Substitutions in an antibody Fv against the rat SMARCAL1 HARP domain

The target was the HARP domain of rat SWI/SNF-related matrix-associated actin-dependent regulator of chromatin subfamily A-like protein 1.

Target sequence (residues cited without a prefix): KASCLRGMCLRTGDRFRVKIGYNKELIEVFKSLPSRRYDSFTKTWDFSMSDYRALMKAVERLSTVSLQPLE

Starting Fv (prefixed H: for heavy and L: for light, each chain numbered sequentially): VH: QVQLVQSGAEVKKPGSSVKVSCKASGGTLYTYSVHWVRQAPGQGLEWMGEILREMDYDDYNQRFKGRVTITADESTSTAYMELSSLRSEDTAVYYCARVARLYRDELQLIWGQGTLVTVSS VL: DIVMTQTPLSLSVTPGQPASISCRSSQSLLGEDDEYLLHWYLQKPGQSPQLLIYEASNRFSGVPDRFSGSGSGTDFTLKISRVEAEDVGVYYCMQEVEIPYTFGQGTKLEIK

This is the structural model for those sequences.
């Protein structure tokens, strides 16, 4: 099986939260998005839905990460 | 209100293990980060590790990685910290703490009452 | 590991007078979202620790406004504008930038 960090997105109103383990390349993607927020107490990142397409497209380029799209 | 209730004090021999429980009374632990922190007599605080079941996340202070295991049982709303191969320097009060941010501006933090573990021959 | 150094280690204060505690870190505590992940705790005698200040300058719910935090980079300060008898205990700074999370060695505050 491919060694790939897997995660998912969860929508919360006009924002979405990413549930995934740590990956350095992915964190750089998160930092590149203007609506990024990180909560160190819950260890989660969330973004405006306006950044959703950009995030998913950038993650698609990462061979070590797979992010299940919003339902 | 939610309280974290820890198991009672224990006296252990060197080389044995201890498992301290931390039960959320009137609430859950699933959506919260649960930390374990210890304090040797007359000394400061030492972070041991954390677990967050909702994110399938745990992490440990490398000082303890080979000896500490942190788990949680959602059905009983109880977290556990197990420390193996006990030594006299492991004598300490062990605390659990539950933390979350329910809304972007509101932080919640609750501590358990502490559990004294004494390791002596 | 990030080393957290507190000064002074002991402080004896006349009620009503100010107090100031310094915490210095061995590296920047600037987190991912441009917040300083530096927290202040008070442990009163016989009690569990309690949070006072989070992310350098934010007062936790229920904490009196005589407590304030400031600082940036590697240098942080907790101030108590007018010390009261209930403020007795040991104050710890803590970093949450990088595991293992680490505490300062503590500052014991006593009333003269």
């Amino acid at each position: 099986k491919a060694s790939c960090l897997r995660g998912m997105c969860l929508r919360t109103g006009d924002r979405f939260r990413v549930k995934i383990g740590y990956n350095k390349e992915l964190i750089e993607v998160f930092k590149s998005l203007p609506s990024r927020r990180y909560d160190s107490f819950t260890k989660t990142w969330d973004f405006s839905m306006s950044d959703y397409r950009a995030l998913m497209k950038a993650v698609e380029r990462l061979s070590t990460v797979s992010l299940q799209p919003l339902e | 209100q939610v309280q974290l209730v820890q198991s009672g004090a224990e006296v252990k021999k060197p080389g044995s293990s201890v498992k301290v429980s931390c039960k959320a009374s009137g609430g859950t632990l699933y959506t919260y980060s649960v930390h374990w922190v210890r304090q040797a007599p007359g000394q400061g605080l030492e972070w041991m590790g954390e677990i967050l079941r909702e994110m399938d996340y745990d992490d440990y202070n490398q000082r303890f990685k080979g000896r500490v295991t942190i788990t949680a049982d959602e059905s009983t709303s109880t977290a556990y910290m197990e420390l193996s191969s006990l030594r006299s320097e492991d004598t300490a009060v062990y605390y659990c703490a539950r933390v979350a941010r329910l809304y972007r501006d509101e932080l919640q933090l609750i501590w358990g009452q502490g559990t004294l573990v004494t390791v002596s021959s | 590991d990030i080393v957290m150094t507190q000064t002074p280690l002991s402080l004896s204060v006349t009620p009503g007078q100010p107090a100031s505690i310094s915490c210095r870190s061995s590296q920047s505590l600037l987190g991912e979202d441009d917040e300083y992940l530096l927290h202040w705790y008070l442990q009163k005698p016989g009690q569990s620790p309690q949070l006072l200040i989070y992310e350098a300058s934010n007062r936790f719910s229920g904490v009196p406004d005589r407590f304030s935090g400031s600082g940036s980079g590697t240098d942080f300060t907790l101030k108590i504008s007018r010390v009261e008898a209930e403020d007795v205990g040991v104050y710890y700074c803590m970093q949450e930038v990088e595991i293992p999370y680490t505490f300062g060695q503590g500052t014991k505050l006593e009333i003269k």

All the structures and outcomes described here were predicted by a model, and none was measured experimentally.

1. H:V99Y and H:R104D, both in CDR-H3, together scored below the starting design, which remained the incumbent. One substitution added aromatic bulk and the other reversed a charge. The model could not place the Fv reliably before or after, so there were no contacts to explain the drop.

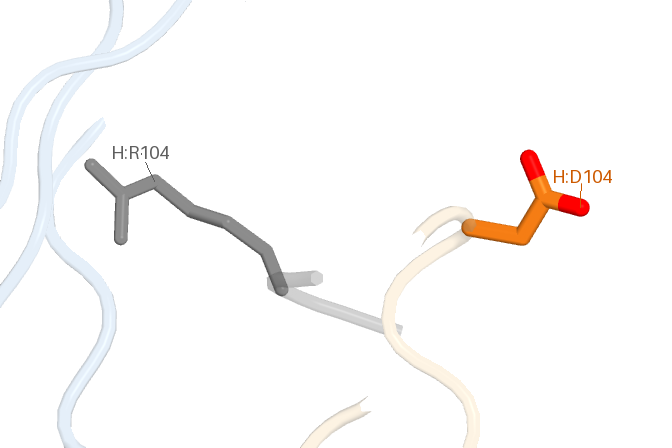
H:R104D, with the old binder laid onto the new pose, the old side chain gray and the new one orange; target residues, blue in close-ups, are too distant to be drawn here. Throughout, dashed lines are the polar contacts of just the one model drawn; the text counts only contacts that most of the models share.

2. L:E32Q, in CDR-L1, scored far above the start and became the incumbent. The Fv now had a well-defined pose, in which L:Q32 lay against Y22 and Y38, hydrogen-bonded to W45 and made a backbone hydrogen bond with K31. Glutamine is nearly the same shape as glutamate, so the gain probably came from removing a charge that is costly to bury among aromatic rings.

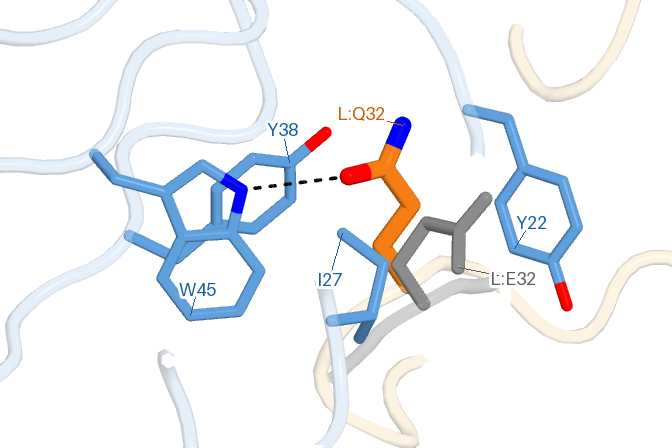
L:E32Q beside Y22, I27, Y38 and W45, with the old binder laid onto the new pose.

3. L:Q32P was predicted to be harmless but no improvement, and was not kept. Proline gave up the hydrogen bonds to W45 and K31, retained Y22 and Y38, and reached I27. Nonpolar contact apparently could stand in for the polar bonds. Elsewhere, H:L102 gained contacts, while H:Y103 lost R37 and L:D33 lost its salt bridge to R36.

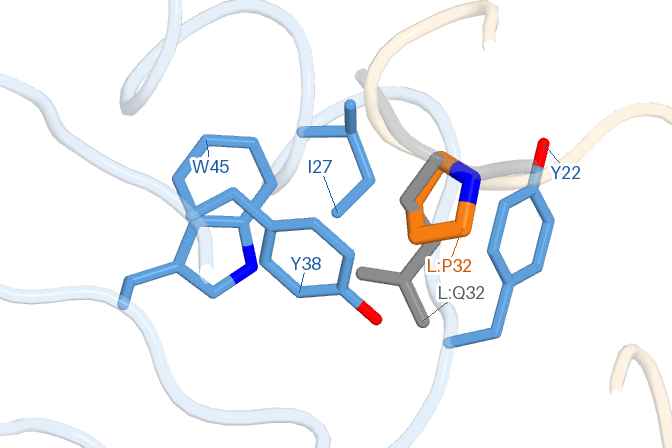
L:Q32P with Y22, I27, Y38 and W45.

4. H:Y103R, in CDR-H3, probably made the Fv less likely to bind, by the model. The tyrosine had rested against T12, R37 and D46, with a hydrogen bond to T12 and a backbone hydrogen bond to R37. Arginine only grazed T12 and D14, suggesting that a flexible cation was a poor replacement for the ring despite the nearby aspartates.

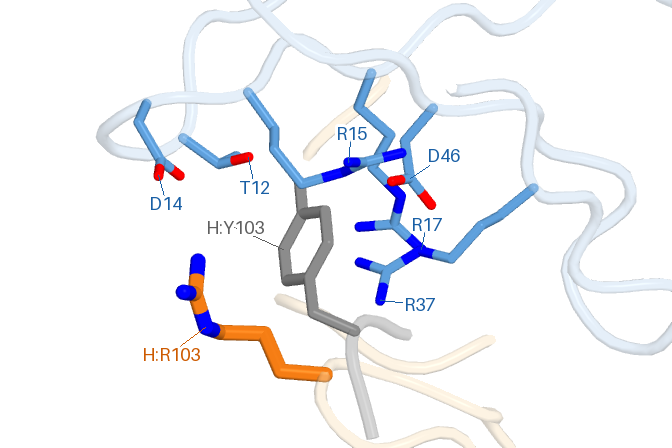
H:Y103R among T12, D14, R15, R17, R37 and D46.

5. Combining H:R101S in CDR-H3 with the reversion L:Q32E was expected to reduce affinity sharply. Serine hydrogen-bonded to D39 but lacked the arginine's packing and backbone bond there. L:E32 formed a salt bridge with K31 and kept Y38, yet lost Y22 and W45. The result agreed with round 2, although the serine may have shared the blame.

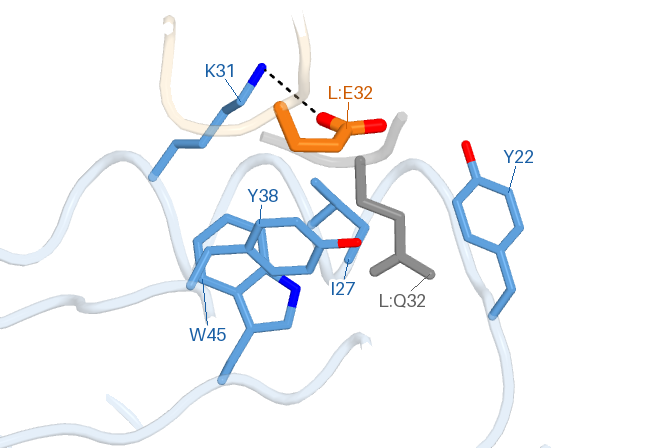
L:Q32E with Y22, I27, K31, Y38 and W45.

6. A design carrying H:E54W in CDR-H2, H:A100N in CDR-H3 and L:Y101D in CDR-L3 scored far below the incumbent and had no dependable pose. H:E54 had contacted L10 and paired with R17, whereas the other two residues had only brushed the target. Losing that salt bridge was a plausible cause, but the three effects could not be separated.

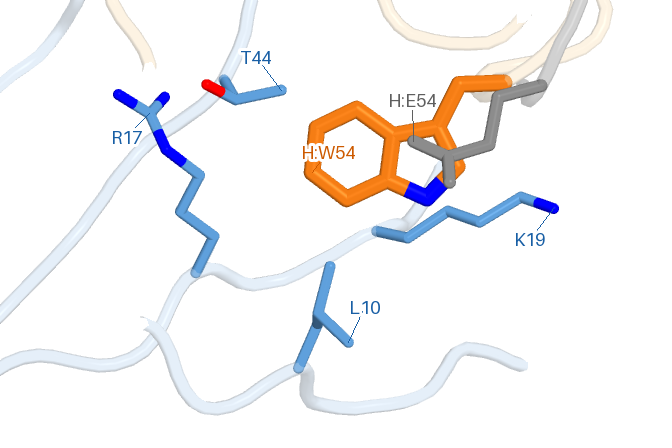
H:E54W near L10, R17, K19 and T44, with the old binder superposed on the new pose.

7. H:R101Y, L:Q32P and the CDR-L3 substitution L:E96M left predicted affinity about where it was, and the incumbent stayed. H:Y101 kept the backbone bond to D39, and the proline sat against I27, Y38 and W45. L:M96 gave up the salt bridge and backbone bond to K43, but both it and the new tyrosine met F41. This looked like an even exchange of polar for hydrophobic contact.

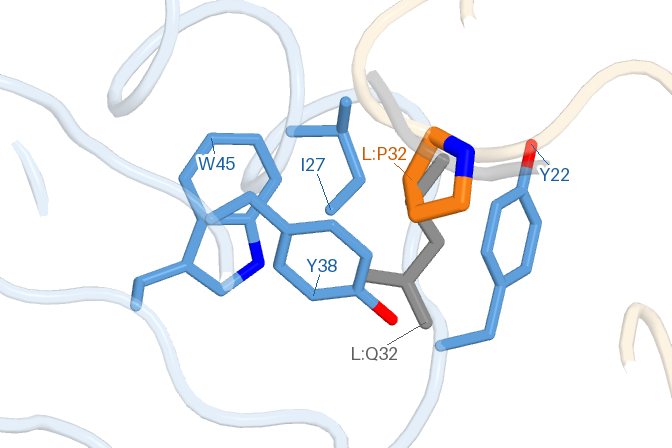
L:Q32P against Y22, I27, Y38 and W45.

8. With H:S33A in CDR-H1, H:R101I and L:Q32P, the Fv scored roughly level with the incumbent and did not replace it. Alanine touched T42 as serine had, and isoleucine preserved the D39 contacts while adding F41. The proline again reached I27, but H:Y103 slipped away from T12 and D46. Taken with round 7, this suggested that the charge of H:R101 was dispensable in these combinations.

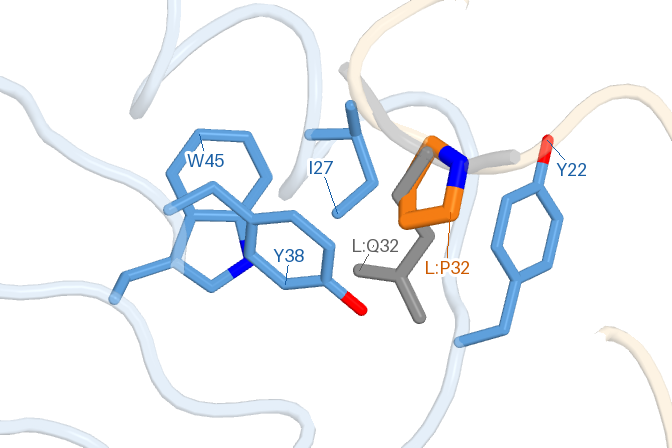
Y22, I27, Y38 and W45 around L:Q32P.

9. H:A100Y, L:Q32V and the CDR-L2 substitution L:E55M gave what was expected to be a much weaker binder. Valine fitted against Y22, I27, Y38 and W45, so its contacts offered no obvious explanation. Methionine lost the glutamate's hydrogen bond to S40, and H:Y100 hardly reached T42. The H:R101 backbone bond to D39 and the H:Y103 bond to T12 also disappeared, perhaps because the added bulk disturbed CDR-H3. New salt bridges to K19 and D39 did not compensate.

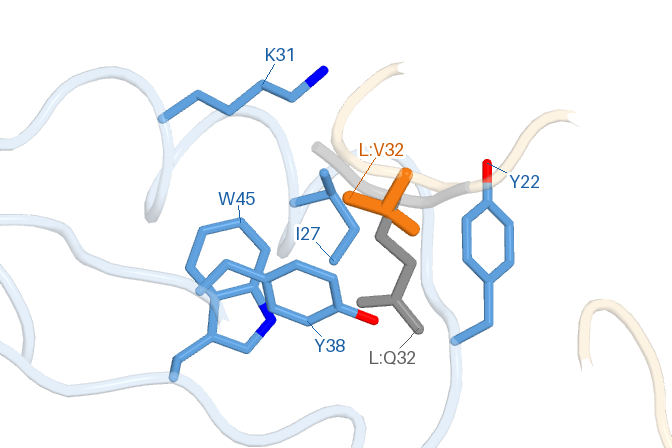
L:Q32V with Y22, I27, K31, Y38 and W45.

10. On its own, L:Q32D was predicted to be very harmful. Where glutamine had engaged Y22, K31, Y38 and W45, aspartate left the Fv without a reliable pose. Both acids had now fared far worse than glutamine in single comparisons, which pointed to negative charge as the problem.

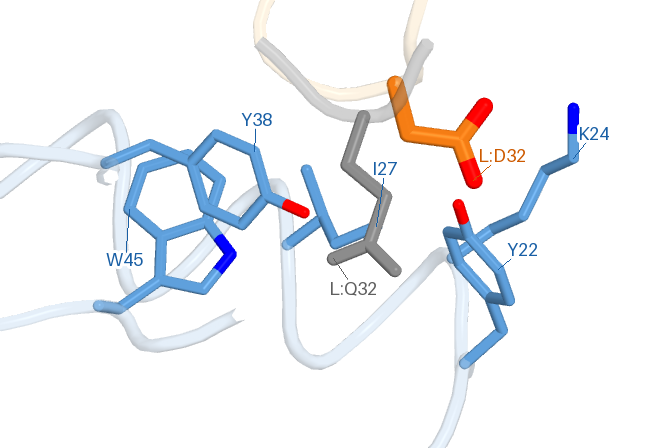
L:Q32D near Y22, K24, I27, Y38 and W45.

11. H:R101Y paired with L:D33E in CDR-L1 was expected to reduce affinity. Locally, little changed: L:E33 kept the R36 salt bridge and the contacts with Y38 and W45, and H:Y101 kept the backbone bond to D39, though not the packing. The cost may have arisen farther away, where H:Y103 lost its backbone bond to R37 and L:D34 its salt bridge to K31.

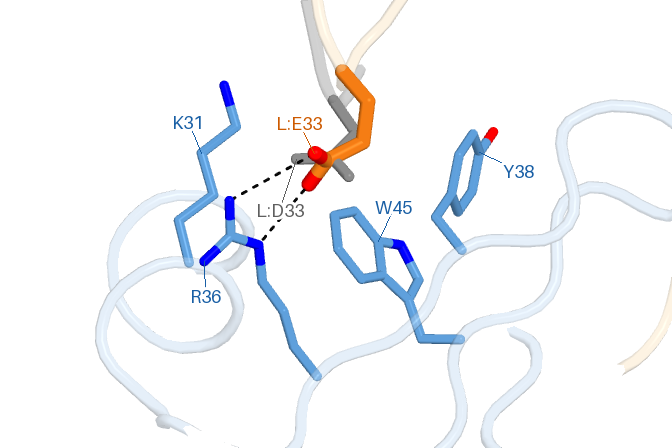
L:D33E with K31, R36, Y38 and W45.

12. H:S33A, H:Y103P and L:V97L in CDR-L3 made binding far less likely, by the model. Proline retained none of the tyrosine's hold on T12, R37 and D46, and the nearby H:R101 traded its backbone bond to D39 for a salt bridge. H:A33 only skimmed F41 and T42, and neither residue at L:97 made lasting contact. Proline, lacking both an aromatic ring and a backbone NH, was the likeliest culprit, though it was not tested alone.

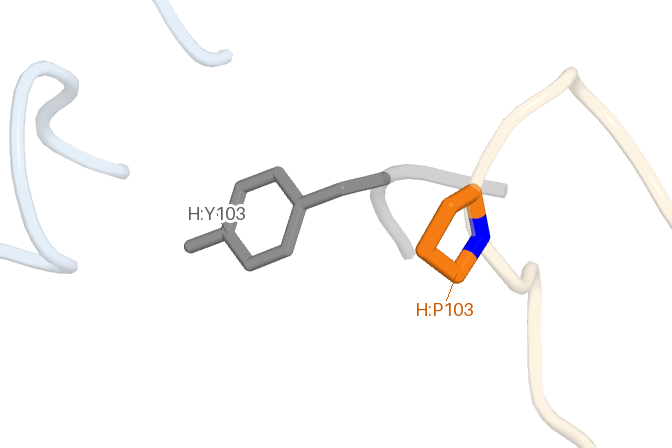
H:Y103P, with the old binder laid onto the new pose and no target residue near enough to draw.

13. The combination of H:A100S, L:Q32D and L:E96F scored below the incumbent. Aspartate held on to Y22 and K31 but lost Y38 and W45. Phenylalanine exchanged the K43 salt bridge for contact with S40 and F41, and the serine stayed peripheral. The drop was smaller than with L:Q32D alone, so the accompanying substitutions may have partly offset the acid.

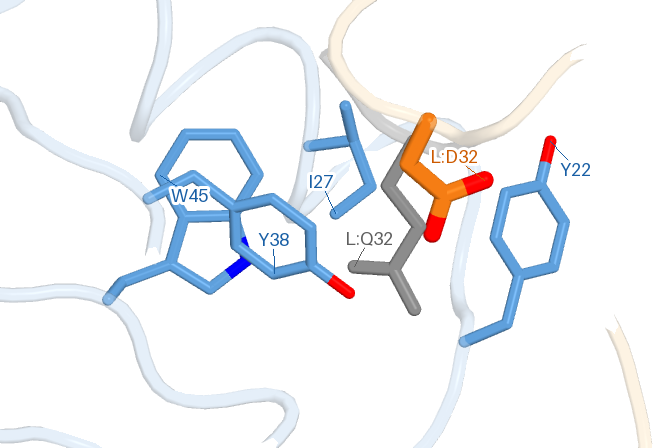
L:Q32D beside Y22, I27, Y38 and W45.

14. H:A100G with L:Q32P was expected to enhance affinity slightly, and both were carried into a new incumbent. Proline lay against Y22, I27, Y38 and W45, while glycine made only glancing contact with D39, F41 and T42. Since proline alone had been neutral, the glycine may have helped by letting CDR-H3 settle differently; H:Y103 did shift some packing from R37 to R15.

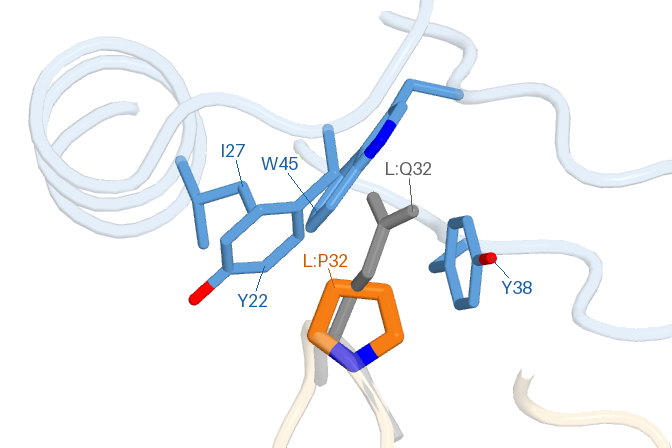
L:Q32P among Y22, I27, Y38 and W45.

15. Adding H:S33A, L:D33E and L:E96M was predicted to be helpful, and this design took over as the incumbent. Alanine kept T42. The longer L:E33 preserved the aspartate's interactions and also lay along R36. L:M96 surrendered the K43 salt bridge but kept the backbone bond and gained F41. In addition, L:P32 made a backbone bond with K31 and L:Y101 closed against K43. Each substitution had appeared earlier in a combination that brought no gain, so the benefit seemed to depend on context.

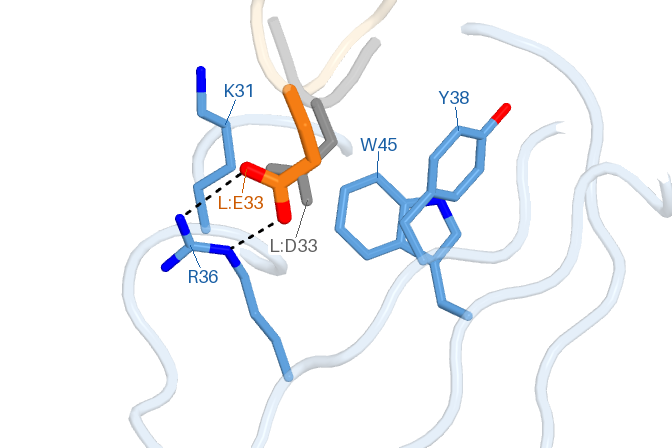
L:D33E alongside K31, R36, Y38 and W45.

16. H:L102Y in CDR-H3, with L:L37Q and L:H39F in CDR-L1, was expected to give a weaker binder. Leucine had scarcely touched D39, whereas tyrosine reached T12, R17 and D46 and hydrogen-bonded to T12. L:Q37 kept S40 and added a bond to K43, and L:F39 stayed on F41. However, H:T31 and H:L52 lost R17, and H:A33 lost T42. The new contacts may have come at the expense of better ones.

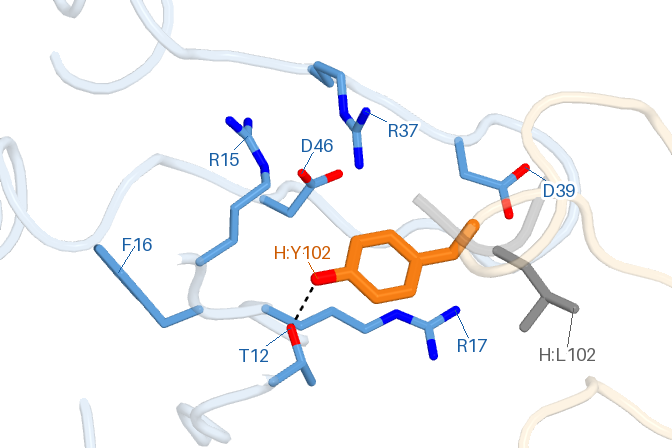
H:L102Y with surrounding residues including T12, R17, D39 and D46.

17. L:H39L made no appreciable difference to predicted affinity and was not adopted. Leucine leaned on F41 as histidine had, while H:L52 lost contact with R17. The position apparently needed to cover the phenyl ring without requiring anything particular to an imidazole.

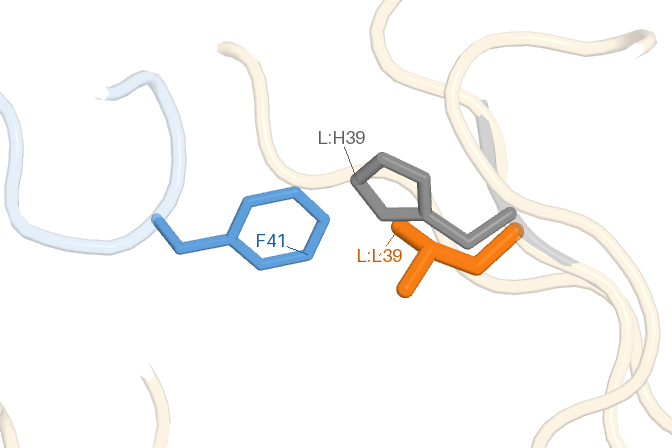
L:H39L next to F41.

18. H:M55W, in CDR-H2, scored about the same as the incumbent, which was retained. Tryptophan covered the same strand surface as methionine (M8, C9, L10, R17, V18 and K19) and extended to T44. Meanwhile H:L52 moved from R17 to K19 and T42, H:T31 lost its bond to R17, and H:A33 left T42. There seemed to be room for the larger side chain but no net reward.

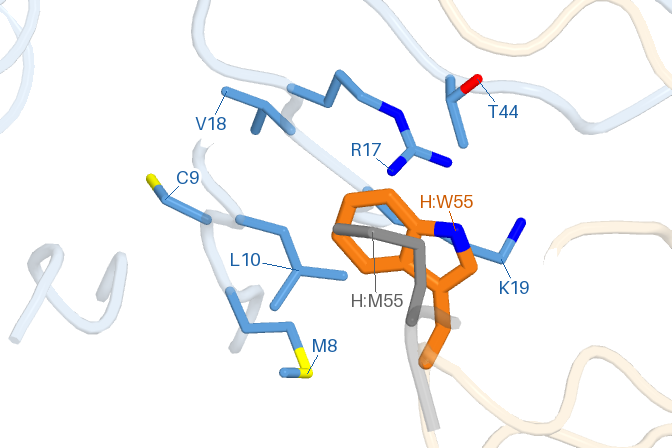
H:M55W over M8, C9, L10, R17, V18, K19 and T44.

19. Together, H:R101H, L:P32E and L:M96L were expected to reduce affinity greatly. Histidine lost the backbone bond to D39, and leucine lost both F41 and the backbone bond to K43. Glutamate gave up I27 and put a charge back against Y38 and W45. The whole pose shifted, so no single cause could be assigned, though an acid at L:32 had again accompanied a loss.

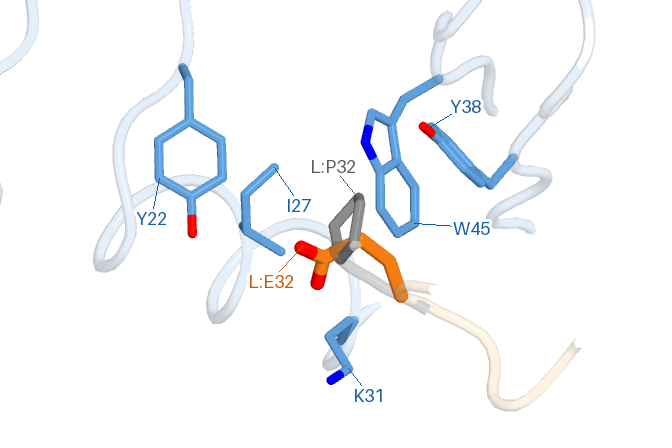
L:P32E with Y22, I27, K31, Y38 and W45.

The best design was the incumbent from round 15, which scored far above the start and had a confidently predicted interface. It differed from the starting Fv by H:S33A, H:A100G, L:E32P, L:D33E and L:E96M.

Final Fv: VH: QVQLVQSGAEVKKPGSSVKVSCKASGGTLYTYAVHWVRQAPGQGLEWMGEILREMDYDDYNQRFKGRVTITADESTSTAYMELSSLRSEDTAVYYCARVGRLYRDELQLIWGQGTLVTVSS VL: DIVMTQTPLSLSVTPGQPASISCRSSQSLLGPEDEYLLHWYLQKPGQSPQLLIYEASNRFSGVPDRFSGSGSGTDFTLKISRVEAEDVGVYYCMQMVEIPYTFGQGTKLEIK

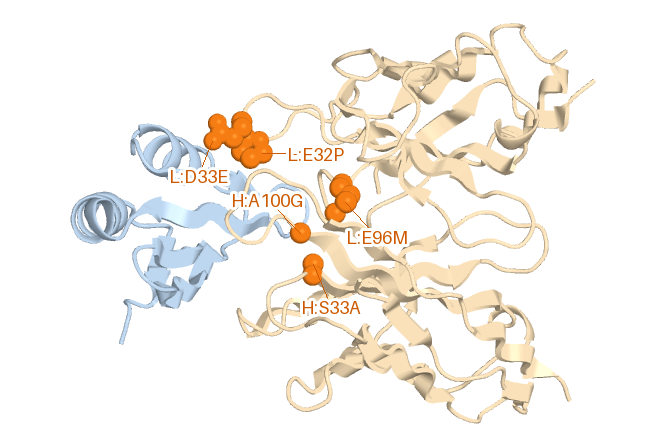
The final complex, with the target pale blue, the binder pale orange and the side chains that differ from the start shown as orange spheres.

Above all, the predictions favored an uncharged residue at L:32, facing Y22, I27, Y38 and W45. Glutamine and proline served about equally well, while valine appeared only in a losing combination. An acid was well placed one position along, at L:33, where it could pair with R36.

Around F41, the favored design offered a largely hydrophobic surround of H:V99, H:L107, L:H39, L:Y54 and L:M96, with leucine also tolerated at L:39 and L:E55 hydrogen-bonding to the adjacent S40. In CDR-H3, the predictions favored a small residue at H:100 and tyrosine at H:103 against T12 and D46. H:101 could vary in some combinations that preserved its backbone bond to D39. On the strands bearing L10 and R17, the best design placed an acid at H:54 to pair with R17 and a large nonpolar side chain at H:55, where methionine and tryptophan were comparable.

The clearest thing to avoid, by the model, was aspartate or glutamate at L:32. Replacing H:Y103 also looked unfavorable, as did removing the H:54 acid or enlarging H:100, although those last two were seen only in combinations. Extra contacts or salt bridges were a poor guide to predicted affinity when established interactions were lost alongside them.